Q: The target is an archaeal phosphoribosyl-AMP cyclohydrolase: MRWNADFLLEKLKFRDGLIPVVAQDKDTRDVLMIGFMNRDALKITLETGYMHYWSRSRRRIWRKGEVSGHTQKVFEVRVNCEENSLLFLVEQKVAACHEGYRSCFYRKFEDSKYIIVERRIFDPREVYKDE

The starting design is a 91-residue minibinder: GVEEVRREIRRQVEETRKEVLAKVEAAVASGSKREIRRVRNEAKRMFSQAAIAPFLYIFKQGFPFEIRSILIEEVKELVEEHLSELLALLD

Where do they meet?

A: The binder's second helix lies across the target's Asp40 to Thr48, Arg60 to Val67, and Asp130. Its third helix faces the target's Arg2 to Asp6, along with Glu47. All structures and outcomes here are computed predictions, with no experimental test behind them.

Q: What does A51E do in the binder's second helix?

A: It is expected to help. Ala51 has no stable contact with the target, whereas glutamate just reaches the target's Arg63. The contact is faint, but the opposite charges plausibly attract. This mutant becomes the working design.

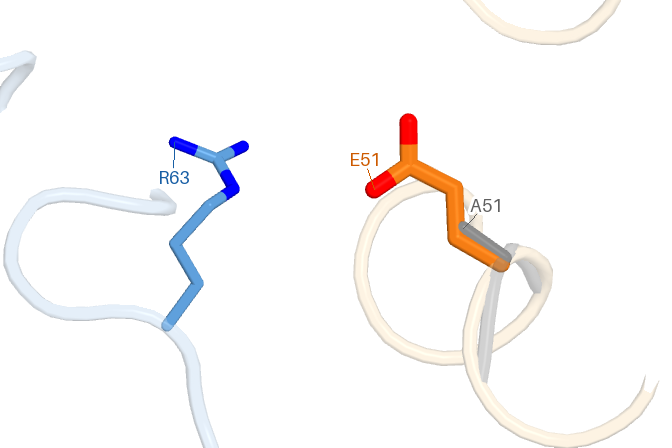
A51E beside the target's Arg63, with the old side chain in gray, the new one in orange and target residues in blue. Each close-up shows one of several predicted models, with close polar atoms joined by dashes; the discussion ignores those that don't recur across predictions.

Q: And Q49E, on the same helix?

A: That is expected to hurt. Gln49 rests against the target's Arg60 and hydrogen-bonds to the backbone of Ile61. Glutamate keeps the Arg60 contact but loses the bond, perhaps because it lacks the amide's hydrogen donor. Gln49 stays.

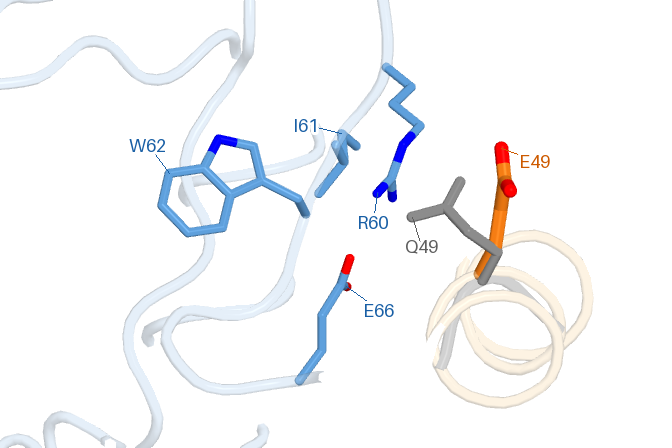
Q49E with the target's Arg60, Ile61, Trp62 and Glu66.

Q: How about R34K, further back along that helix?

A: Little change is expected. Arginine and lysine both lie against the target's Asp130, and both bring a positive charge to that acid. The working design keeps Arg34.

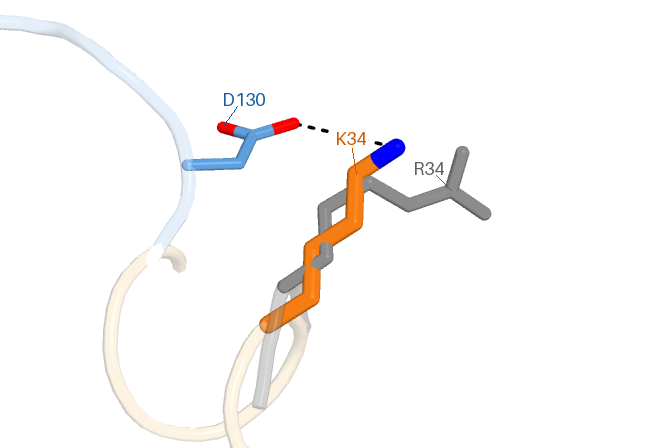
R34K near the target's Asp130.

Q: What happens with R68P in the third helix?

A: It is expected to hurt badly. The binder's Arg68 hydrogen-bonds to the target's Asn4 and forms salt bridges with Asp6 and Glu47. With proline, the binder cannot be placed reliably on the target. Proline offers none of those interactions and may also distort the helix, so it is not kept.

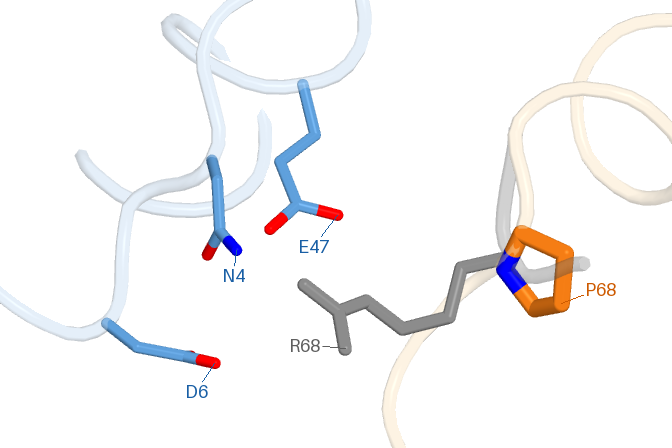
R68P laid onto the earlier design's pose, with the target's Asn4, Asp6 and Glu47.

Q: And I72L, a turn further along?

A: The expected effect is neutral. The binder's Ile72 only grazes the target's Arg2, Glu47 and Thr48, while leucine settles against Glu47. Reshaping this hydrophobic side chain brings no clear benefit, and Ile72 remains.

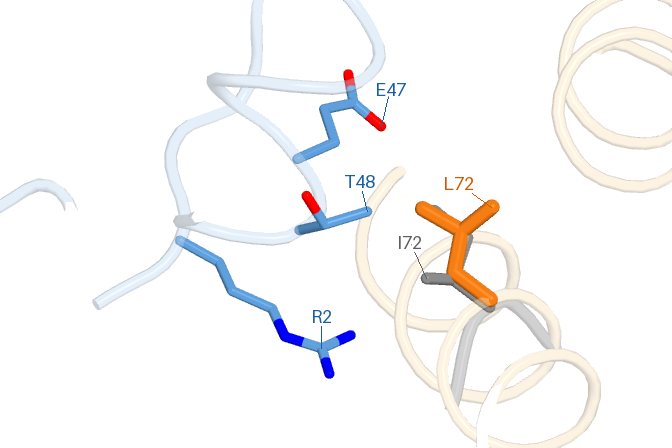
I72L among the target's Arg2, Glu47 and Thr48.

Q: What about R68K?

A: This is expected to hurt severely. Lysine preserves the salt bridge to the target's Glu47 but loses Asp6 and Asn4. Positive charge alone seems insufficient: arginine's broad guanidinium group can engage several partners at once, which neither lysine nor proline reproduces. Arg68 is retained.

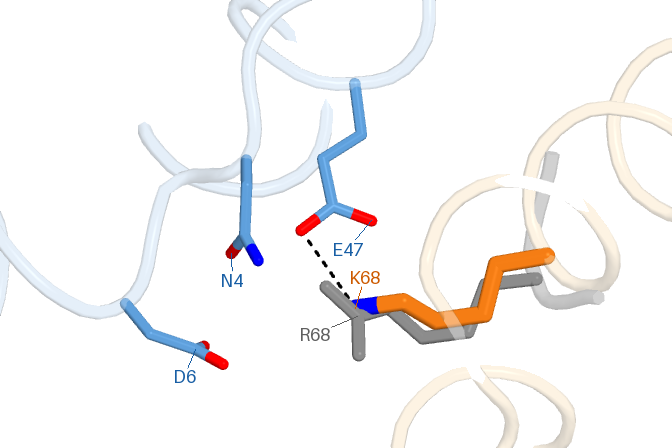
R68K with the target's Asn4, Asp6 and Glu47.

Q: How does S69D fare next door?

A: It is expected to hurt a great deal. The binder's Ser69 hydrogen-bonds through its backbone to the target's Arg2, and aspartate makes a salt bridge there instead. The binder's Leu56 gains contact with the target's Ile44, but its Phe65 comes away from Trp3, Asn4 and Glu47. That loss may outweigh the new charge pair. The mutant is dropped.

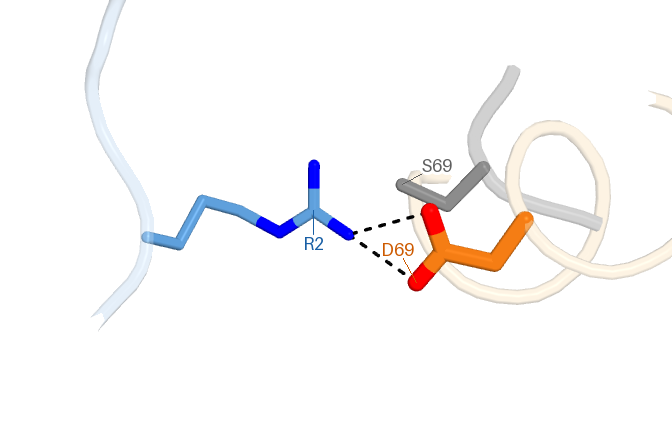
S69D beside the target's Arg2.

Q: Back in the second helix, what does E51P do?

A: Expect it to hurt heavily. The light contact with the target's Arg63 disappears, and the binder's Asn41 and Lys44 lose the target's Val67. Alanine also lacks the Arg63 contact, so the size of the setback suggests that proline disturbs the helix itself. Glu51 stays.

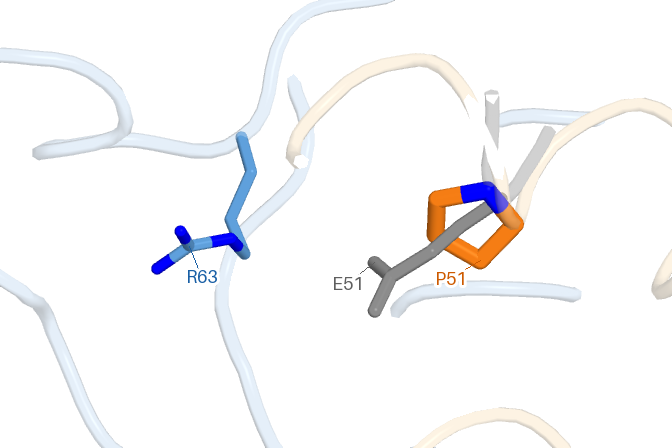
E51P near the target's Arg63.

Q: And K44I?

A: It is expected to hurt. The binder's Lys44 lies against the target's Val67, while isoleucine only brushes Glu66 and Val67. A more hydrophobic residue does not automatically fit a valine better, and here the contact loosens. The substitution is set aside.

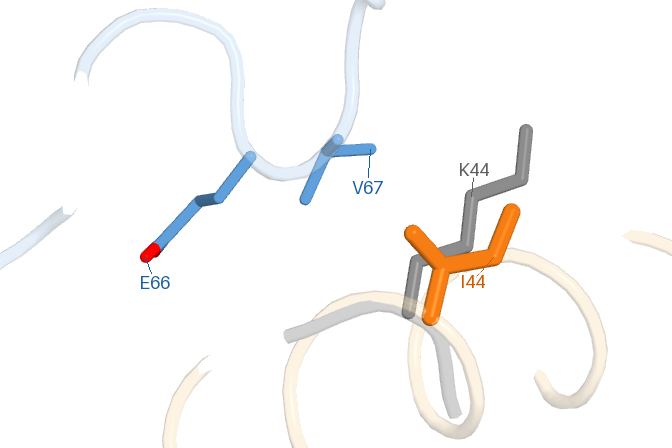
K44I facing the target's Glu66 and Val67.

Q: What comes of F55M?

A: The mutant is expected to perform about the same. The binder's Phe55 covers the target's Ile44 and Thr48, and methionine keeps only Thr48. However, the binder's Leu56 picks up Ile44 and its Ile52 reaches His52 on the target, while Phe65 leaves the target's Arg2. Neighbors may compensate for the missing ring. Phe55 is kept.

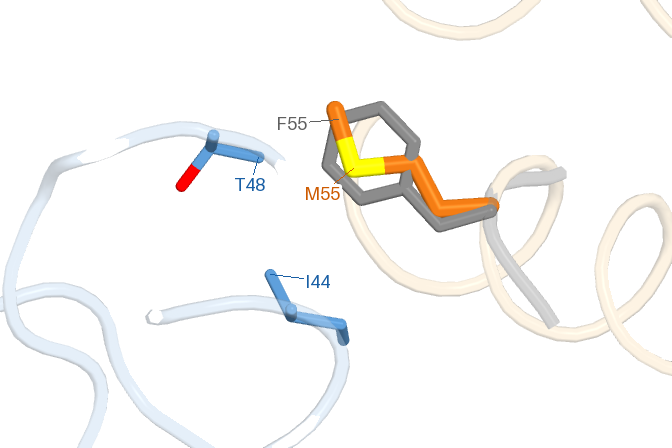
F55M against the target's Ile44 and Thr48.

Q: And its neighbor, L56H?

A: That one is expected to hurt. Leucine and histidine both sit against the target's Asp40, so the contacts don't explain the difference. A polar ring may be less suited to this hydrophobic stretch of the binder. Leu56 remains.

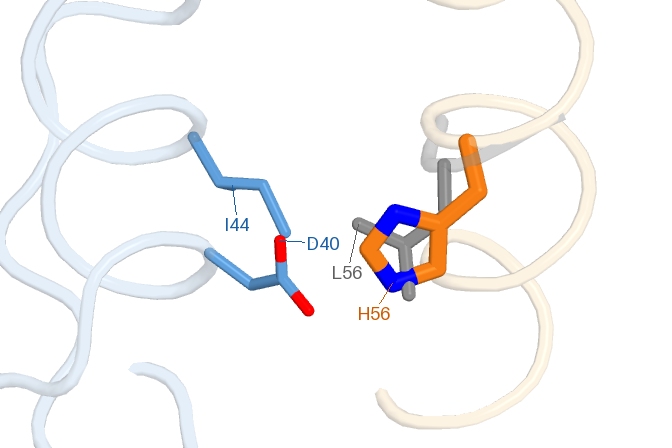
L56H with the target's Asp40 and Ile44.

Q: What does S69Q do in the third helix?

A: It is expected to help. Where serine offers a backbone hydrogen bond to the target's Arg2, glutamine lies along Arg2, hydrogen-bonds to it and also bonds to the backbone of Glu47. The binder's Leu56 gains the target's Ile44, and Ile72 gains Glu47. A longer, neutral amide seems able to span these separate parts of the target, as serine and aspartate do not. The working design is now A51E/S69Q.

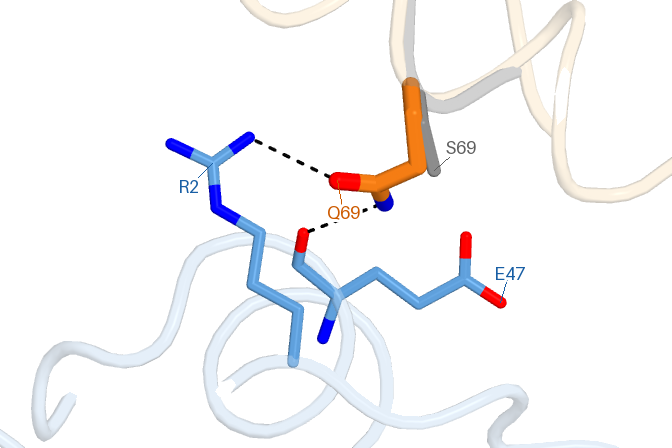
S69Q with the target's Arg2 and Glu47.

Q: How about F65M on that background?

A: This substitution is expected to hurt. The binder's Phe65 nestles against the target's Trp3, Asn4 and Glu47, whereas methionine meets only Arg2. The binder's Arg68 also loses its hydrogen bond to Asn4, and Gln69 trades its bond to Arg2 for one to Glu47. The ring probably helps hold these polar neighbors in position, and it stays.

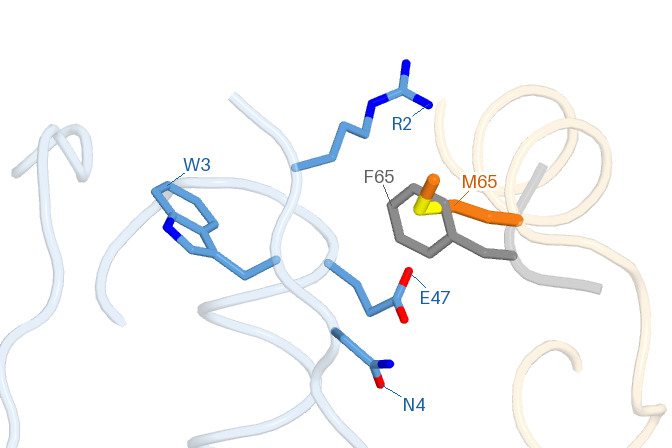
F65M among the target's Arg2, Trp3, Asn4 and Glu47.

Q: And E73S?

A: No real difference is expected. The binder's Glu73 forms a salt bridge with the target's Arg2, and serine replaces it with a hydrogen bond. Either polar partner seems adequate, so the working design is unchanged.

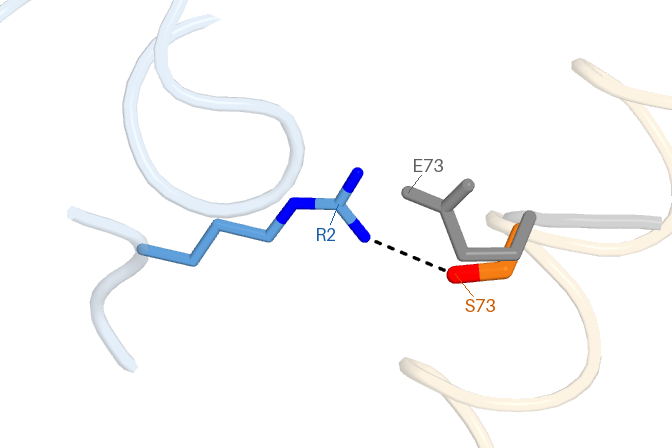
E73S beside the target's Arg2.

Q: What about R37K in the second helix?

A: It is expected neither to help nor to hurt. The binder's Arg37 pairs with the target's Asp130 while touching the similarly charged Lys129. Lysine loses the salt bridge and remains near Lys129, suggesting that this bridge by the target's tail contributes little. Arg37 stays.

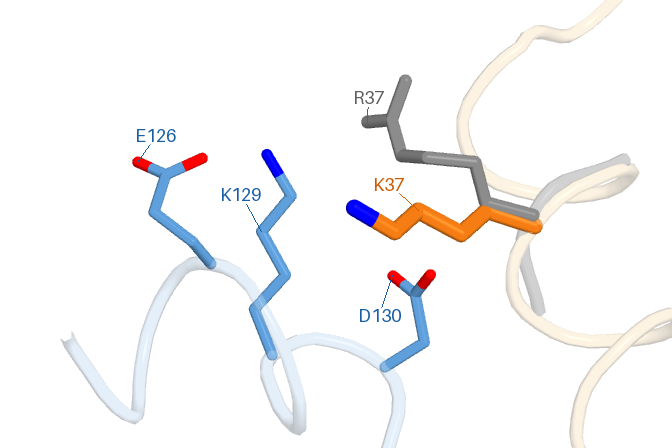
R37K with the target's Glu126, Lys129 and Asp130.

Q: And K44L?

A: The expected result is roughly even. Like isoleucine, leucine exchanges lysine's contact with the target's Val67 for a light touch on Glu66 and Val67. This time the binder's Ser48 gains a hydrogen bond to the target's Arg63, which may compensate. Leucine also suits helices better than isoleucine, though the two mutants have different backgrounds. Lys44 is retained.

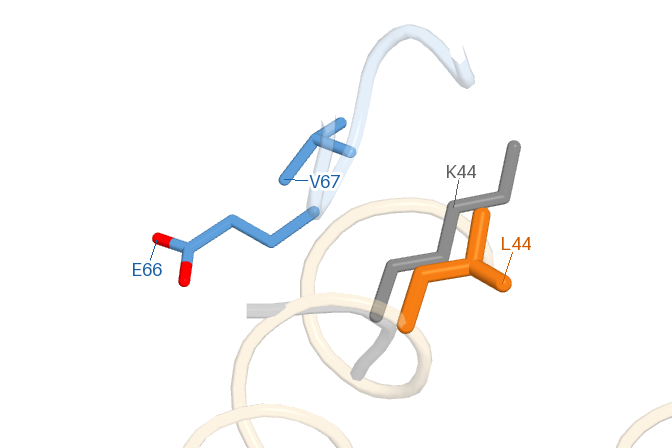
K44L facing the target's Glu66 and Val67.

Q: What does F59L do?

A: It is expected to hurt. The binder's Phe59 spreads over the target's Lys43, Ile44 and Glu47. The smaller leucine loses Ile44, the hydrophobic member of that group, and a new hydrogen bond from the binder's Gln69 to Glu47 apparently cannot make up for it. Phe59 remains.

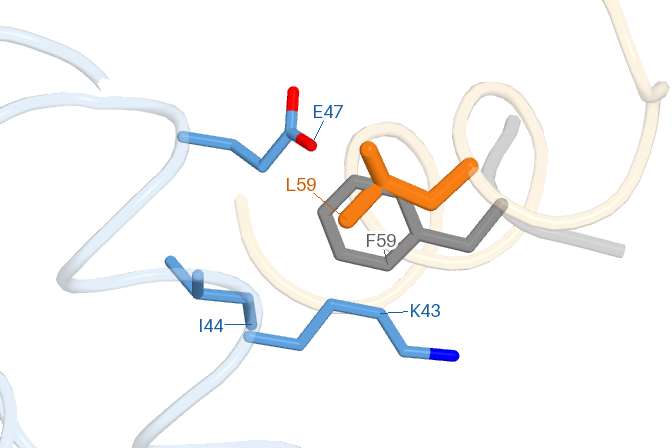
F59L against the target's Lys43, Ile44 and Glu47.

Q: And K76E in the third helix?

A: Reversing this charge is expected to help. The binder's Lys76 places a positive charge near the target's Arg2, and glutamate turns that likely repulsion into a salt bridge. The binder's Glu51 also forms a salt bridge with the target's Arg63, although Leu56 loses the target's Ile44 and Gln69 loses its hydrogen bond to Arg2. The substitution joins the working design.

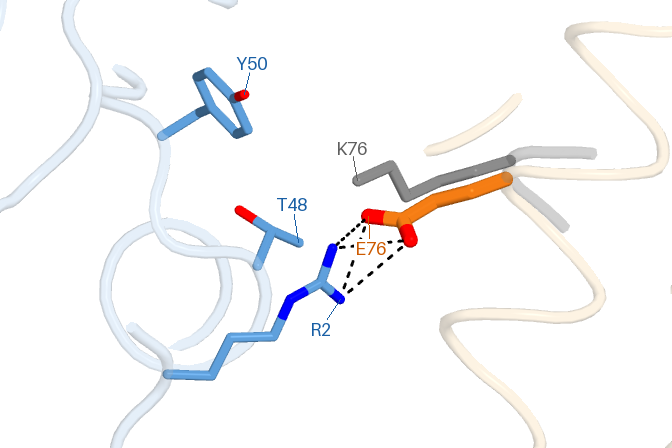
K76E with the target's Arg2, Thr48 and Tyr50.

Q: Which design is best overall?

A: A51E/S69Q/K76E is predicted to be far better than the start, and its interface is modelled with confidence. Its sequence is: GVEEVRREIRRQVEETRKEVLAKVEAAVASGSKREIRRVRNEAKRMFSQAEIAPFLYIFKQGFPFEIRQILIEEVEELVEEHLSELLALLD

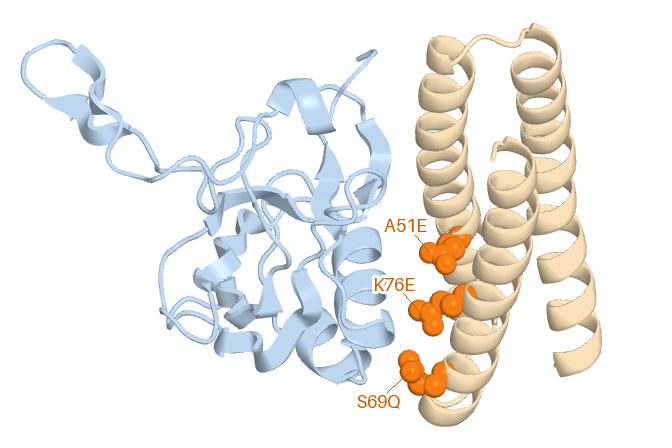
The final complex, with the target in pale blue, the binder in pale orange and the side chains that differ from the start as orange spheres.

Q: What does this target want from a binder?

A: In the binder's third helix, the predictions favor arginine at 68 to join the target's Asn4, Asp6 and Glu47, supported by an aromatic ring at 65. They favor a long, neutral amide at 69, between the target's Arg2 and Glu47, and an acid at 76 facing Arg2.

In the second helix, they favor a hydrophobic face over the target's helix around Ile44, with phenylalanine at binder position 59 and leucine at 56. Glutamine at 49 suits the backbone of the target's Ile61, and glutamate at 51 complements its Arg63. Binder positions 34, 37, 55, 72 and 73 tolerate the alternatives tried.

The predictions argue against proline at 51 or 68, lysine at 68 or 76, isoleucine at 44, histidine at 56, and giving up the rings at 59 and 65. An acid near a target arginine is not always favored either: it is expected to help at 51 and 76, but to hurt at 49 and 69, where existing hydrogen bonds or packing are lost.